# Mutating a nanobody against a SmpA/OmlA domain lipoprotein

The target was the Lipoprotein SmpA/OmlA domain-containing protein from Magnetospirillum sp. 64-120.

Target sequence: MDTPADSASPPTAPDAVKPPPPPRPATPVPARVDPARLQGISGEQAVAMLGRPQADEPQQLGRLWRWRKGACVLTLALYPEVQGGGLRVVASDFTGTSDPGACLGAMTRPGAGDGR

Starting nanobody, numbered sequentially along the chain: QVQLQESGGGLVQAGGSLRLSCAVSGSISDFQVLDWYRQAPGKQRELVASLLLGRYANYADSVKGRFTITRDNAKNTVYLQMNSLKPEDTAVYYCHAIFLHGGRIRDIEQYWGQGTQVTVSS

This is the structural model for those sequences.
């Protein structure tokens, strides 16, 4: 133990003191949206709420629309109305999540859930 | 396996009424779409009435105001009440249903009845 002054670690410990990582993003967690709100909406209301579907496939006499956010996939089945007025959601299904309400909230466009 | 069976067809004079029934094996509340189609001789099959989600009734313009689609969950039956019948309503009428098999969208299945004849004489 011979030369404390000579072996004094450089007081350059500033490089050993890393700033803490930045706080988590300040982005608020999206509010939950009740999946029951999907029941019976029109195709136009679905697009207003969720944006254009990322997949749109024919299925029997209707269509399947899909949206993905992270691991969560929302699938809507839509059936045409007789009056030629468009499509109506007749079924919905979530995969890849244990919390469909949180998933739908994350998918919902800002302001879309207040009546559009 | 789901089966649909129509009944209540027959011969009726113009201006008369008929009620068609479609008995559904299984629980009718499981069906997202319950329809009536008809096919006249030499014509394509056409959708005349639809009941979506047990709530949203829709009708072709040619029958609107004269026909009413309803269901009875306790009897597992969908009905088509046809009033003010015209010779143009002469057709085979088909019950049609769509449901989620096992609760999954990719297992959506469609079913047709065998049809019941409606003949409206002038």
């Amino acid at each position: 133990m011979d030369t404390p002054a000579d072996s004094a670690s450089p007081p350059t410990a500033p490089d050993a003191v890393k700033p803490p990582p930045p706080p988590r993003p300040a982005t608020p967690v999206p509010a939950r949206v009740d999946p029951a709100r999907l029941q019976g909406i029109s195709g136009e209301q679905a697009v207003a709420m969720l944006g254009r579907p990322q997949a749109d496939e024919p299925q029997q006499l209707g269509r399947l629309w899909r949206w993905r956010k992270g691991a969560c996939v929302l699938t809507l089945a839509l059936y045409p109305e007789v009056q030629g007025g468009g499509l109506r959601v007749v079924a919905s299904d979530f995969t890849g999540t244990s919390d469909p309400g949180a998933c739908l909230g994350a998918m919902t466009r800002p302001g879309a859930g207040d009546g559009r | 396996q789901v089966q649909l069976q129509e009944s209540g067809g027959g011969l009726v004079q113009a201006g008369g009424s008929l009620r068609l029934s479609c008995a559904v094996s299984g629980s009718i509340s499981d069906f997202q779409v319950l329809d009536w189609y008809r096919q006249a001789p030499g014509k394509q099959r056409e959708l005349v009435a639809s009941l979506l989600l047990g709530r949203y009734a829709n009708y072709a313009d040619s029958v609107k105001g004269r026909f009413t689609i309803t269901r009875d969950n306790a009897k597992n039956t969908v009905y088509l009440q046809m009033n003010s019948l015209k010779p143009e309503d002469t057709a085979v009428y088909y019950c049609h249903a769509i449901f989620l098999h096992g609760g999954r969208i990719r297992d959506i299945e469609q079913y047709w009845g065998q049809g019941t004849q409606v003949t409206v004489s002038s």

All structures and mutation effects here were inferred from a structure prediction model, not measured.

## Candidate 1: Leu100Ile

From what the model said, Leu100Ile in CDR3 likely enhanced binding. Leucine had only grazed the target's Ala91, whereas isoleucine packed against it, perhaps because branching nearer the backbone suited so small a partner. Elsewhere, the binder's Asn58 gained contact with the target's Glu81 and a hydrogen bond to the backbone of its Val82. This candidate became the parent.

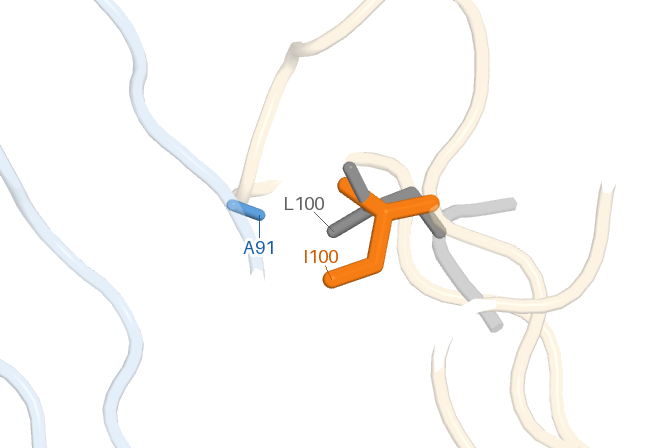
Leu100Ile beside the target's Ala91, with the old side chain gray, the new one orange and target residues blue. These views use one predicted model apiece and draw its polar contacts as dashes; only those that persist from model to model count as bonds in the text.

## Candidate 2: Ala57Glu

With Ala57Glu in CDR2, the binder was predicted to roughly match the parent. Neither side chain had a stable contact with the target, which probably explains why the added charge mattered little. The hydrogen bond from the binder's Asn58 disappeared without evident cost. The mutation was not kept.

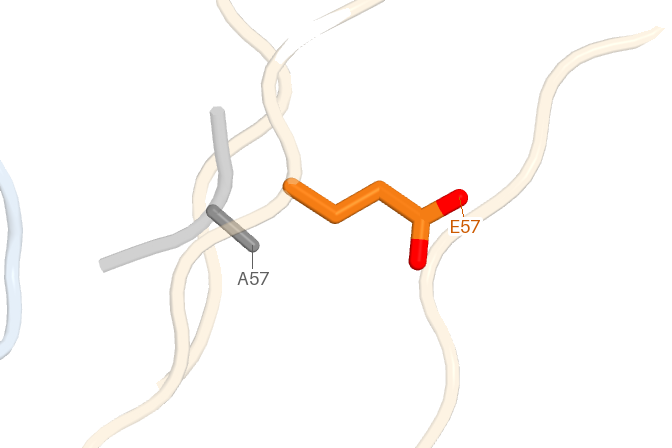
Ala57Glu, with no target residue near enough to draw.

## Candidate 3: Val33Gln

The complex with the CDR1 variant Val33Gln was predicted to be far weaker than the parent's. Valine had rested against Tyr79 on a target strand, and the model could not place the variant with confidence. A longer, polar side chain was presumably a poor substitute for a compact hydrophobic one beside that ring. The parent kept Val33.

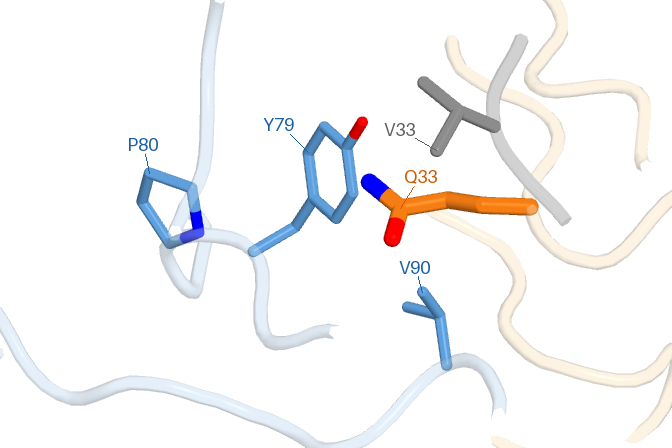
Val33Gln near the target's Tyr79, Pro80 and Val90.

## Candidate 4: Asn58Tyr and Ile105Phe

Asn58Tyr in CDR2 and Ile105Phe in CDR3 together likely diminished binding greatly, according to the model. Asn58 had fitted against the target's Glu81 and Val82, while Ile105 had covered a patch including the target's Leu64, Thr75, Ala77 and Ala91 through Asp93. No reliable pose emerged. Either new ring could have crowded its site, and the pair could not show which. Both mutations were dropped.

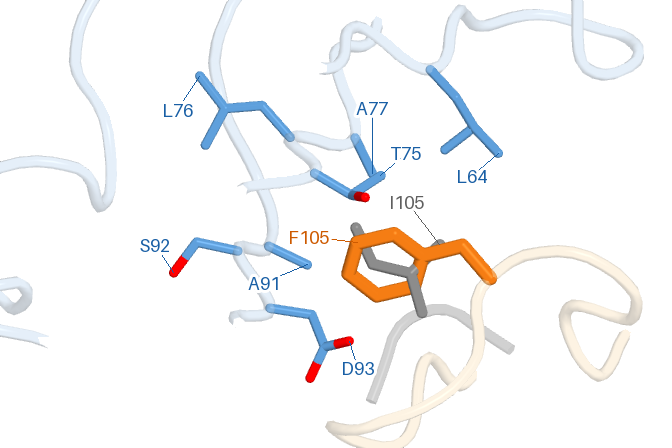
Ile105Phe with the target's Leu64, Thr75 to Ala77 and Ala91 to Asp93.

## Candidate 5: Leu52Ile and Asn58Leu

With Leu52Ile and Asn58Leu in CDR2, the binder was predicted to fall far short of the parent, and its placement became uncertain. Leu52 had touched the target's Tyr79 and Arg88, and isoleucine changed the shape offered to them. At position 58, leucine replaced a polar amide with a side chain unable to form hydrogen bonds. Either change might have been responsible, and neither was retained.

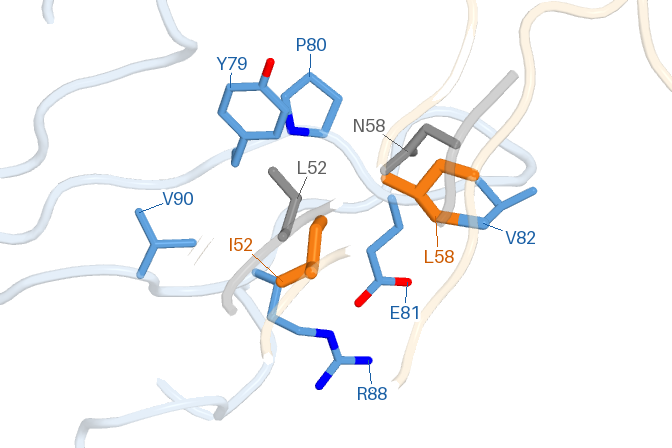
Leu52Ile and Asn58Leu near the target's Tyr79 to Val82, Arg88 and Val90.

## Candidate 6: Tyr56Thr and Asn58Leu

The variant carrying Tyr56Thr and Asn58Leu, both in CDR2, was predicted to bind much less tightly than the parent. Tyr56 had lain against the target's Arg88, a common pairing of ring and cation that threonine cannot reproduce. The model found no dependable arrangement for the complex. Asn58Leu, shared with the previous candidate, was a suspect but had not been isolated. The parent was unchanged.

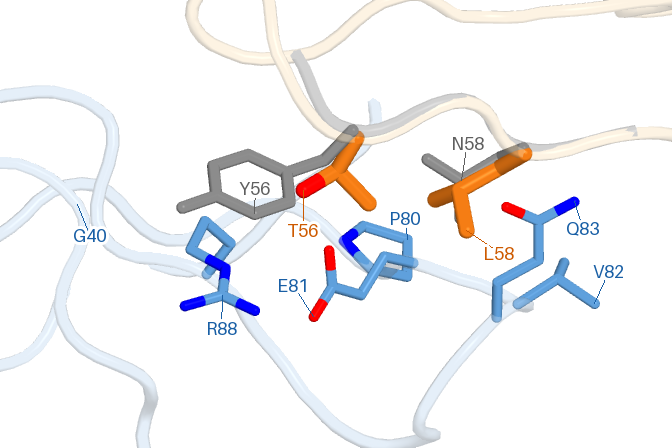
Tyr56Thr and Asn58Leu laid onto the parent's pose, near the target's Gly40, Glu81, Val82 and Arg88.

## Candidate 7: Ile105His

By the model's account, Ile105His in CDR3 likely had little effect on binding. Of the broad target patch that isoleucine had covered, histidine kept steady contact only with Leu64. The contacts did not explain why so much packing could be lost so cheaply. Ile105 stayed in the parent.

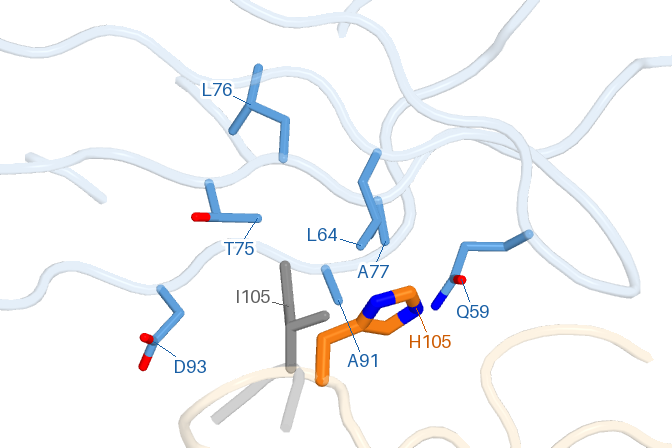
Ile105His near the target's Gln59, Leu64, Thr75, Ala77, Ala91 and Asp93.

## Candidate 8: Ile105Tyr

With Ile105Tyr in place, the binder was predicted to perform about as well as the parent. Like histidine, tyrosine held on to the target's Leu64 alone. Position 105 thus seemed to tolerate rings without benefiting from them, which cast suspicion on Asn58Tyr in candidate 4. The mutation was not adopted.

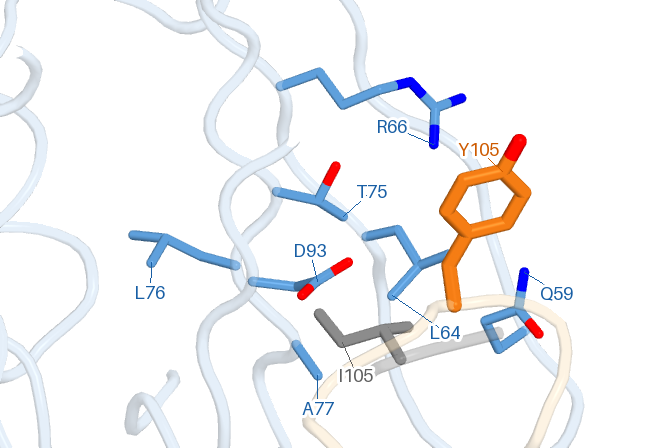
Ile105Tyr near the target's Gln59, Leu64, Arg66, Thr75, Ala77 and Asp93.

## Candidate 9: Leu53His

The complex with the CDR2 variant Leu53His was predicted to be much weaker than the parent's. Leucine had made a hydrophobic contact with Val90 on a target strand. With histidine there was no trustworthy pose, suggesting that a flat, polar ring suited this nonpolar spot badly. Leu53 was retained.

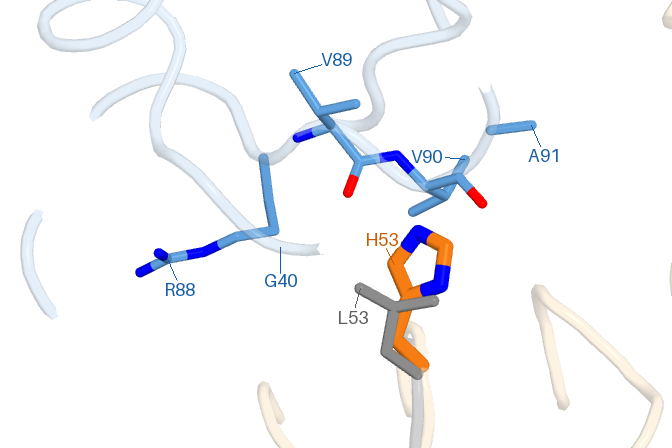
Leu53His laid onto the parent's pose, near the target's Gly40 and Arg88 to Ala91.

## Candidate 10: Val33Phe and Leu52Val

The model indicated that Val33Phe in CDR1 with Leu52Val in CDR2 likely reduced binding sharply. Both original side chains had leaned on the target's Tyr79, and Leu52 had also reached its Arg88. Enlarging one while shortening the other left the complex unresolved. Hydrophobic character alone was apparently insufficient here, although the separate effects were unknown. Both mutations were discarded.

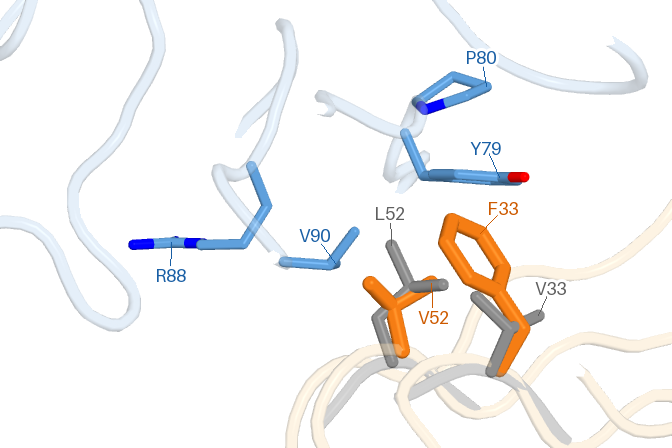
Val33Phe and Leu52Val laid onto the parent's pose, near the target's Tyr79, Pro80, Arg88 and Val90.

## Candidate 11: Val33Arg and Ile108Glu

With Val33Arg in CDR1 and Ile108Glu in CDR3, the binder was predicted to underperform the parent by a wide margin. Charges replaced the hydrophobic side chains that had met the target's Tyr79 and Gln59, respectively, and no convincing pose remained. Burying either charge could have been costly, though the result also fitted a preference for a small residue at position 33. Neither mutation was carried forward.

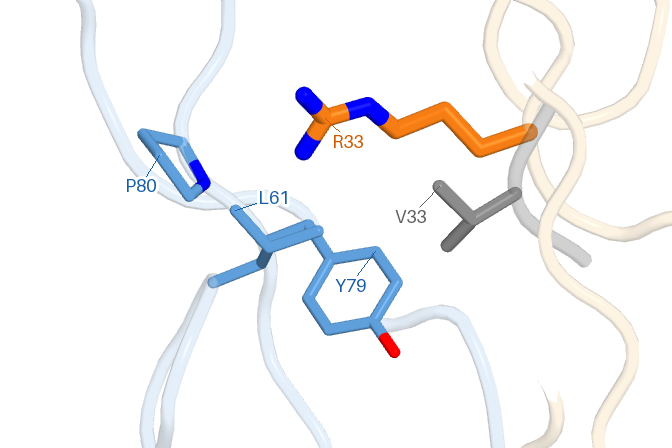
Val33Arg near the target's Leu61, Tyr79 and Pro80.

## Candidate 12: Leu52Tyr and Tyr59Asp

The variant with Leu52Tyr and Tyr59Asp in CDR2 was predicted to bind less tightly than the parent. Tyrosine added bulk where Leu52 had met the target's Tyr79 and Arg88, while aspartate replaced a ring that had only brushed the target's Val82 and Gln83. The pose was uncertain. Position 52 seemed the likelier cause, given its closer contacts, but was not tested alone. The parent stood.

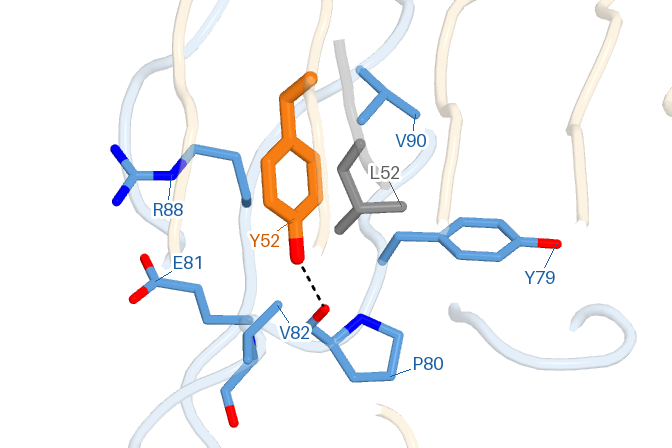
Leu52Tyr near the target's Tyr79 to Val82, Arg88 and Val90.

## Candidate 13: Asn58Met

From what the model said, Asn58Met in CDR2 likely diminished binding severely. Asparagine had nestled against the target's Glu81 and Val82 and hydrogen-bonded to the latter's backbone. The methionine variant could not be positioned reliably. This single mutation showed that position 58 was sensitive in itself, perhaps to length or lost polarity. It was not kept.

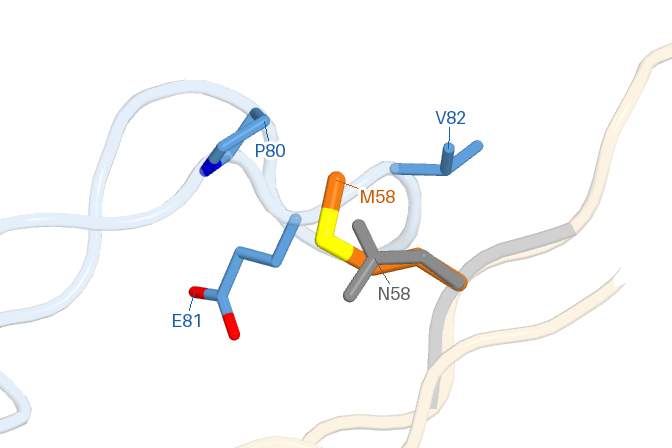
Asn58Met laid onto the parent's pose, beside the target's Pro80, Glu81 and Val82.

## Candidate 14: Asn58Lys

With Asn58Lys in place, the binder was predicted to do far worse than the parent. Lysine might in principle have paired with the target's Glu81, yet no credible pose replaced asparagine's close fit. Taken with methionine, this suggested that a long side chain was unsuitable whether charged or not. The parent kept Asn58.

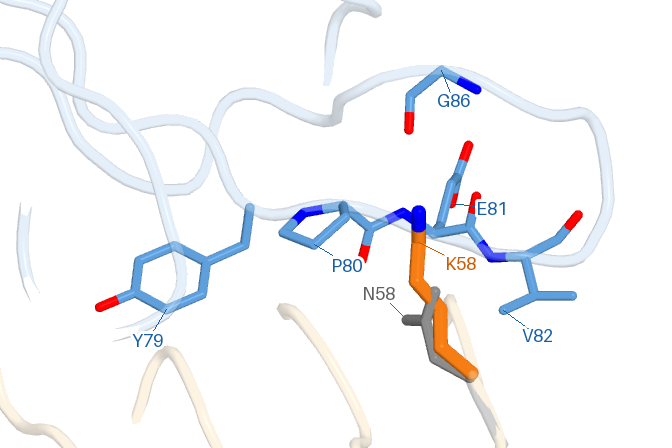
Asn58Lys laid onto the parent's pose, near the target's Tyr79 to Val82 and Gly86.

## Candidate 15: Ile98Leu and Ile105Val

The complex with the CDR3 variant carrying Ile98Leu and Ile105Val was predicted to be far tighter than the parent's. Leu98 packed against the target's Tyr79, as isoleucine had. Val105 preserved nearly all of isoleucine's patch, and its backbone now formed hydrogen bonds with the target's Gln59 and Asp93.

Nearby, the binder's Arg106 gained a salt bridge to the target's Glu57 and contact with its Leu64, while the binder's Ile108 reached the target's Gln60. In CDR2, Leu52 lost contact with the target's Tyr79, and Asn58 lost its hydrogen bond. The smaller valine may have let CDR3 settle closer, but neither mutation could be credited alone. Both entered the new parent.

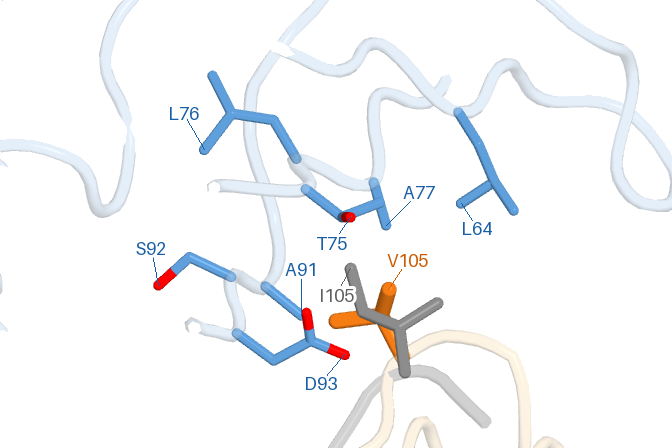
Ile105Val with the target's Leu64, Thr75 to Ala77 and Ala91 to Asp93.

## Candidate 16: Glu109Tyr

According to the model, Glu109Tyr in CDR3 likely weakened binding greatly. Neither side chain touched the target consistently, but the binder's Arg106 lost its salt bridge to the target's Glu57 and its contact with Leu64. Hydrogen bonds gained from the binder's Asp35 and Asn58 to the target's Tyr79 and Val82, respectively, did not compensate. Glu109 may have helped shape the loop that presented Arg106, and it was retained.

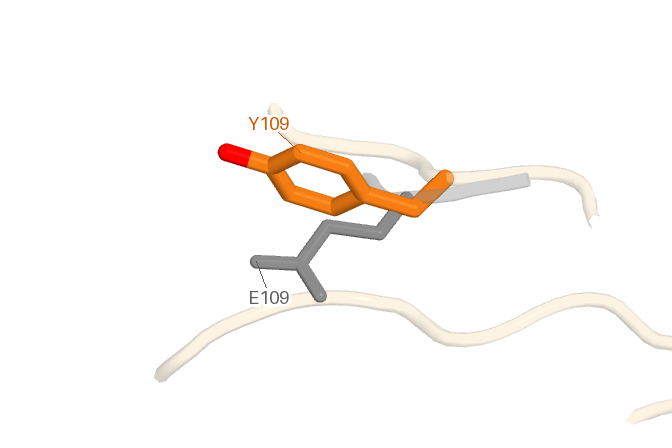
Glu109Tyr, with no target residue close enough to show.

## Candidate 17: Asn58Ser

With Asn58Ser in CDR2, the binder was predicted to outperform the parent. Serine kept the contacts with the target's Glu81 and Val82 and restored the hydrogen bond to the Val82 backbone. The binder's Leu52 also shifted from the target's Arg88 to its Tyr79. A short, polar side chain apparently suited this site, consistent with the losses in every variant bearing a bulkier residue here. The mutation was kept.

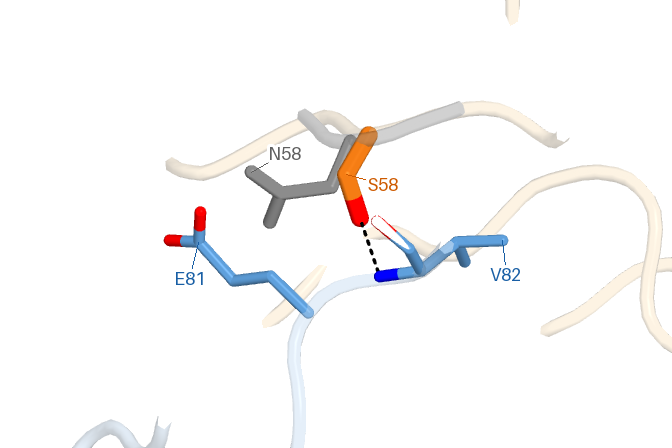
Asn58Ser beside the target's Glu81 and Val82.

## The resulting design

The best design combined Asn58Ser, Ile98Leu, Leu100Ile and Ile105Val. It had a confidently modelled interface and was predicted to bind far better than the starting nanobody.

Final sequence: QVQLQESGGGLVQAGGSLRLSCAVSGSISDFQVLDWYRQAPGKQRELVASLLLGRYASYADSVKGRFTITRDNAKNTVYLQMNSLKPEDTAVYYCHALFIHGGRVRDIEQYWGQGTQVTVSS

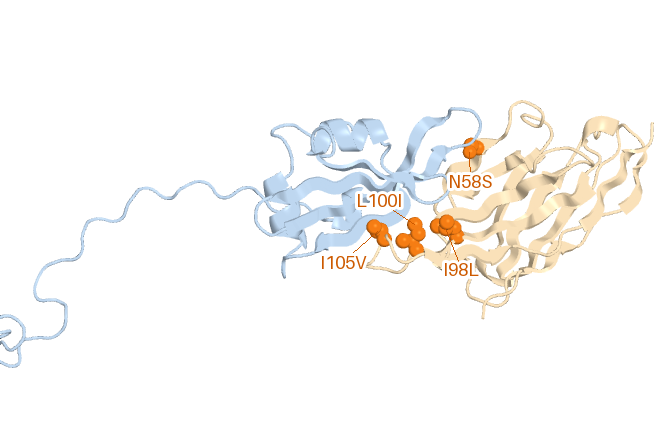
The final complex, with the target pale blue, the binder pale orange and the mutated side chains as orange spheres.

## What this target wanted from a binder

The predictions favored closely fitting aliphatic side chains over the target's strands. The binder's Val33, Leu52 and Leu98 met the target's Tyr79, its Leu52 and Leu53 met Val90, and its Ile100 met Ala91. At the target's Glu81 and Val82, they favored a small hydrogen-bonding residue at binder position 58, with serine the best tried.

In CDR3, the favored arrangement placed Val105 over the target's Leu64, Thr75, Ala77 and Ala91 through Asp93, with backbone hydrogen bonds to Gln59 and Asp93. It also paired the binder's Arg106 with the target's Glu57. Rings alone at position 105 brought no predicted gain.

The predictions argued against glutamine at binder position 33, histidine at 53, long side chains at 58 and tyrosine in place of Glu109, even though that glutamate made no steady contact. Replacing the binder's Leu52, Tyr56, Tyr59 or Ile108 also looked risky, though that evidence came only from paired mutations.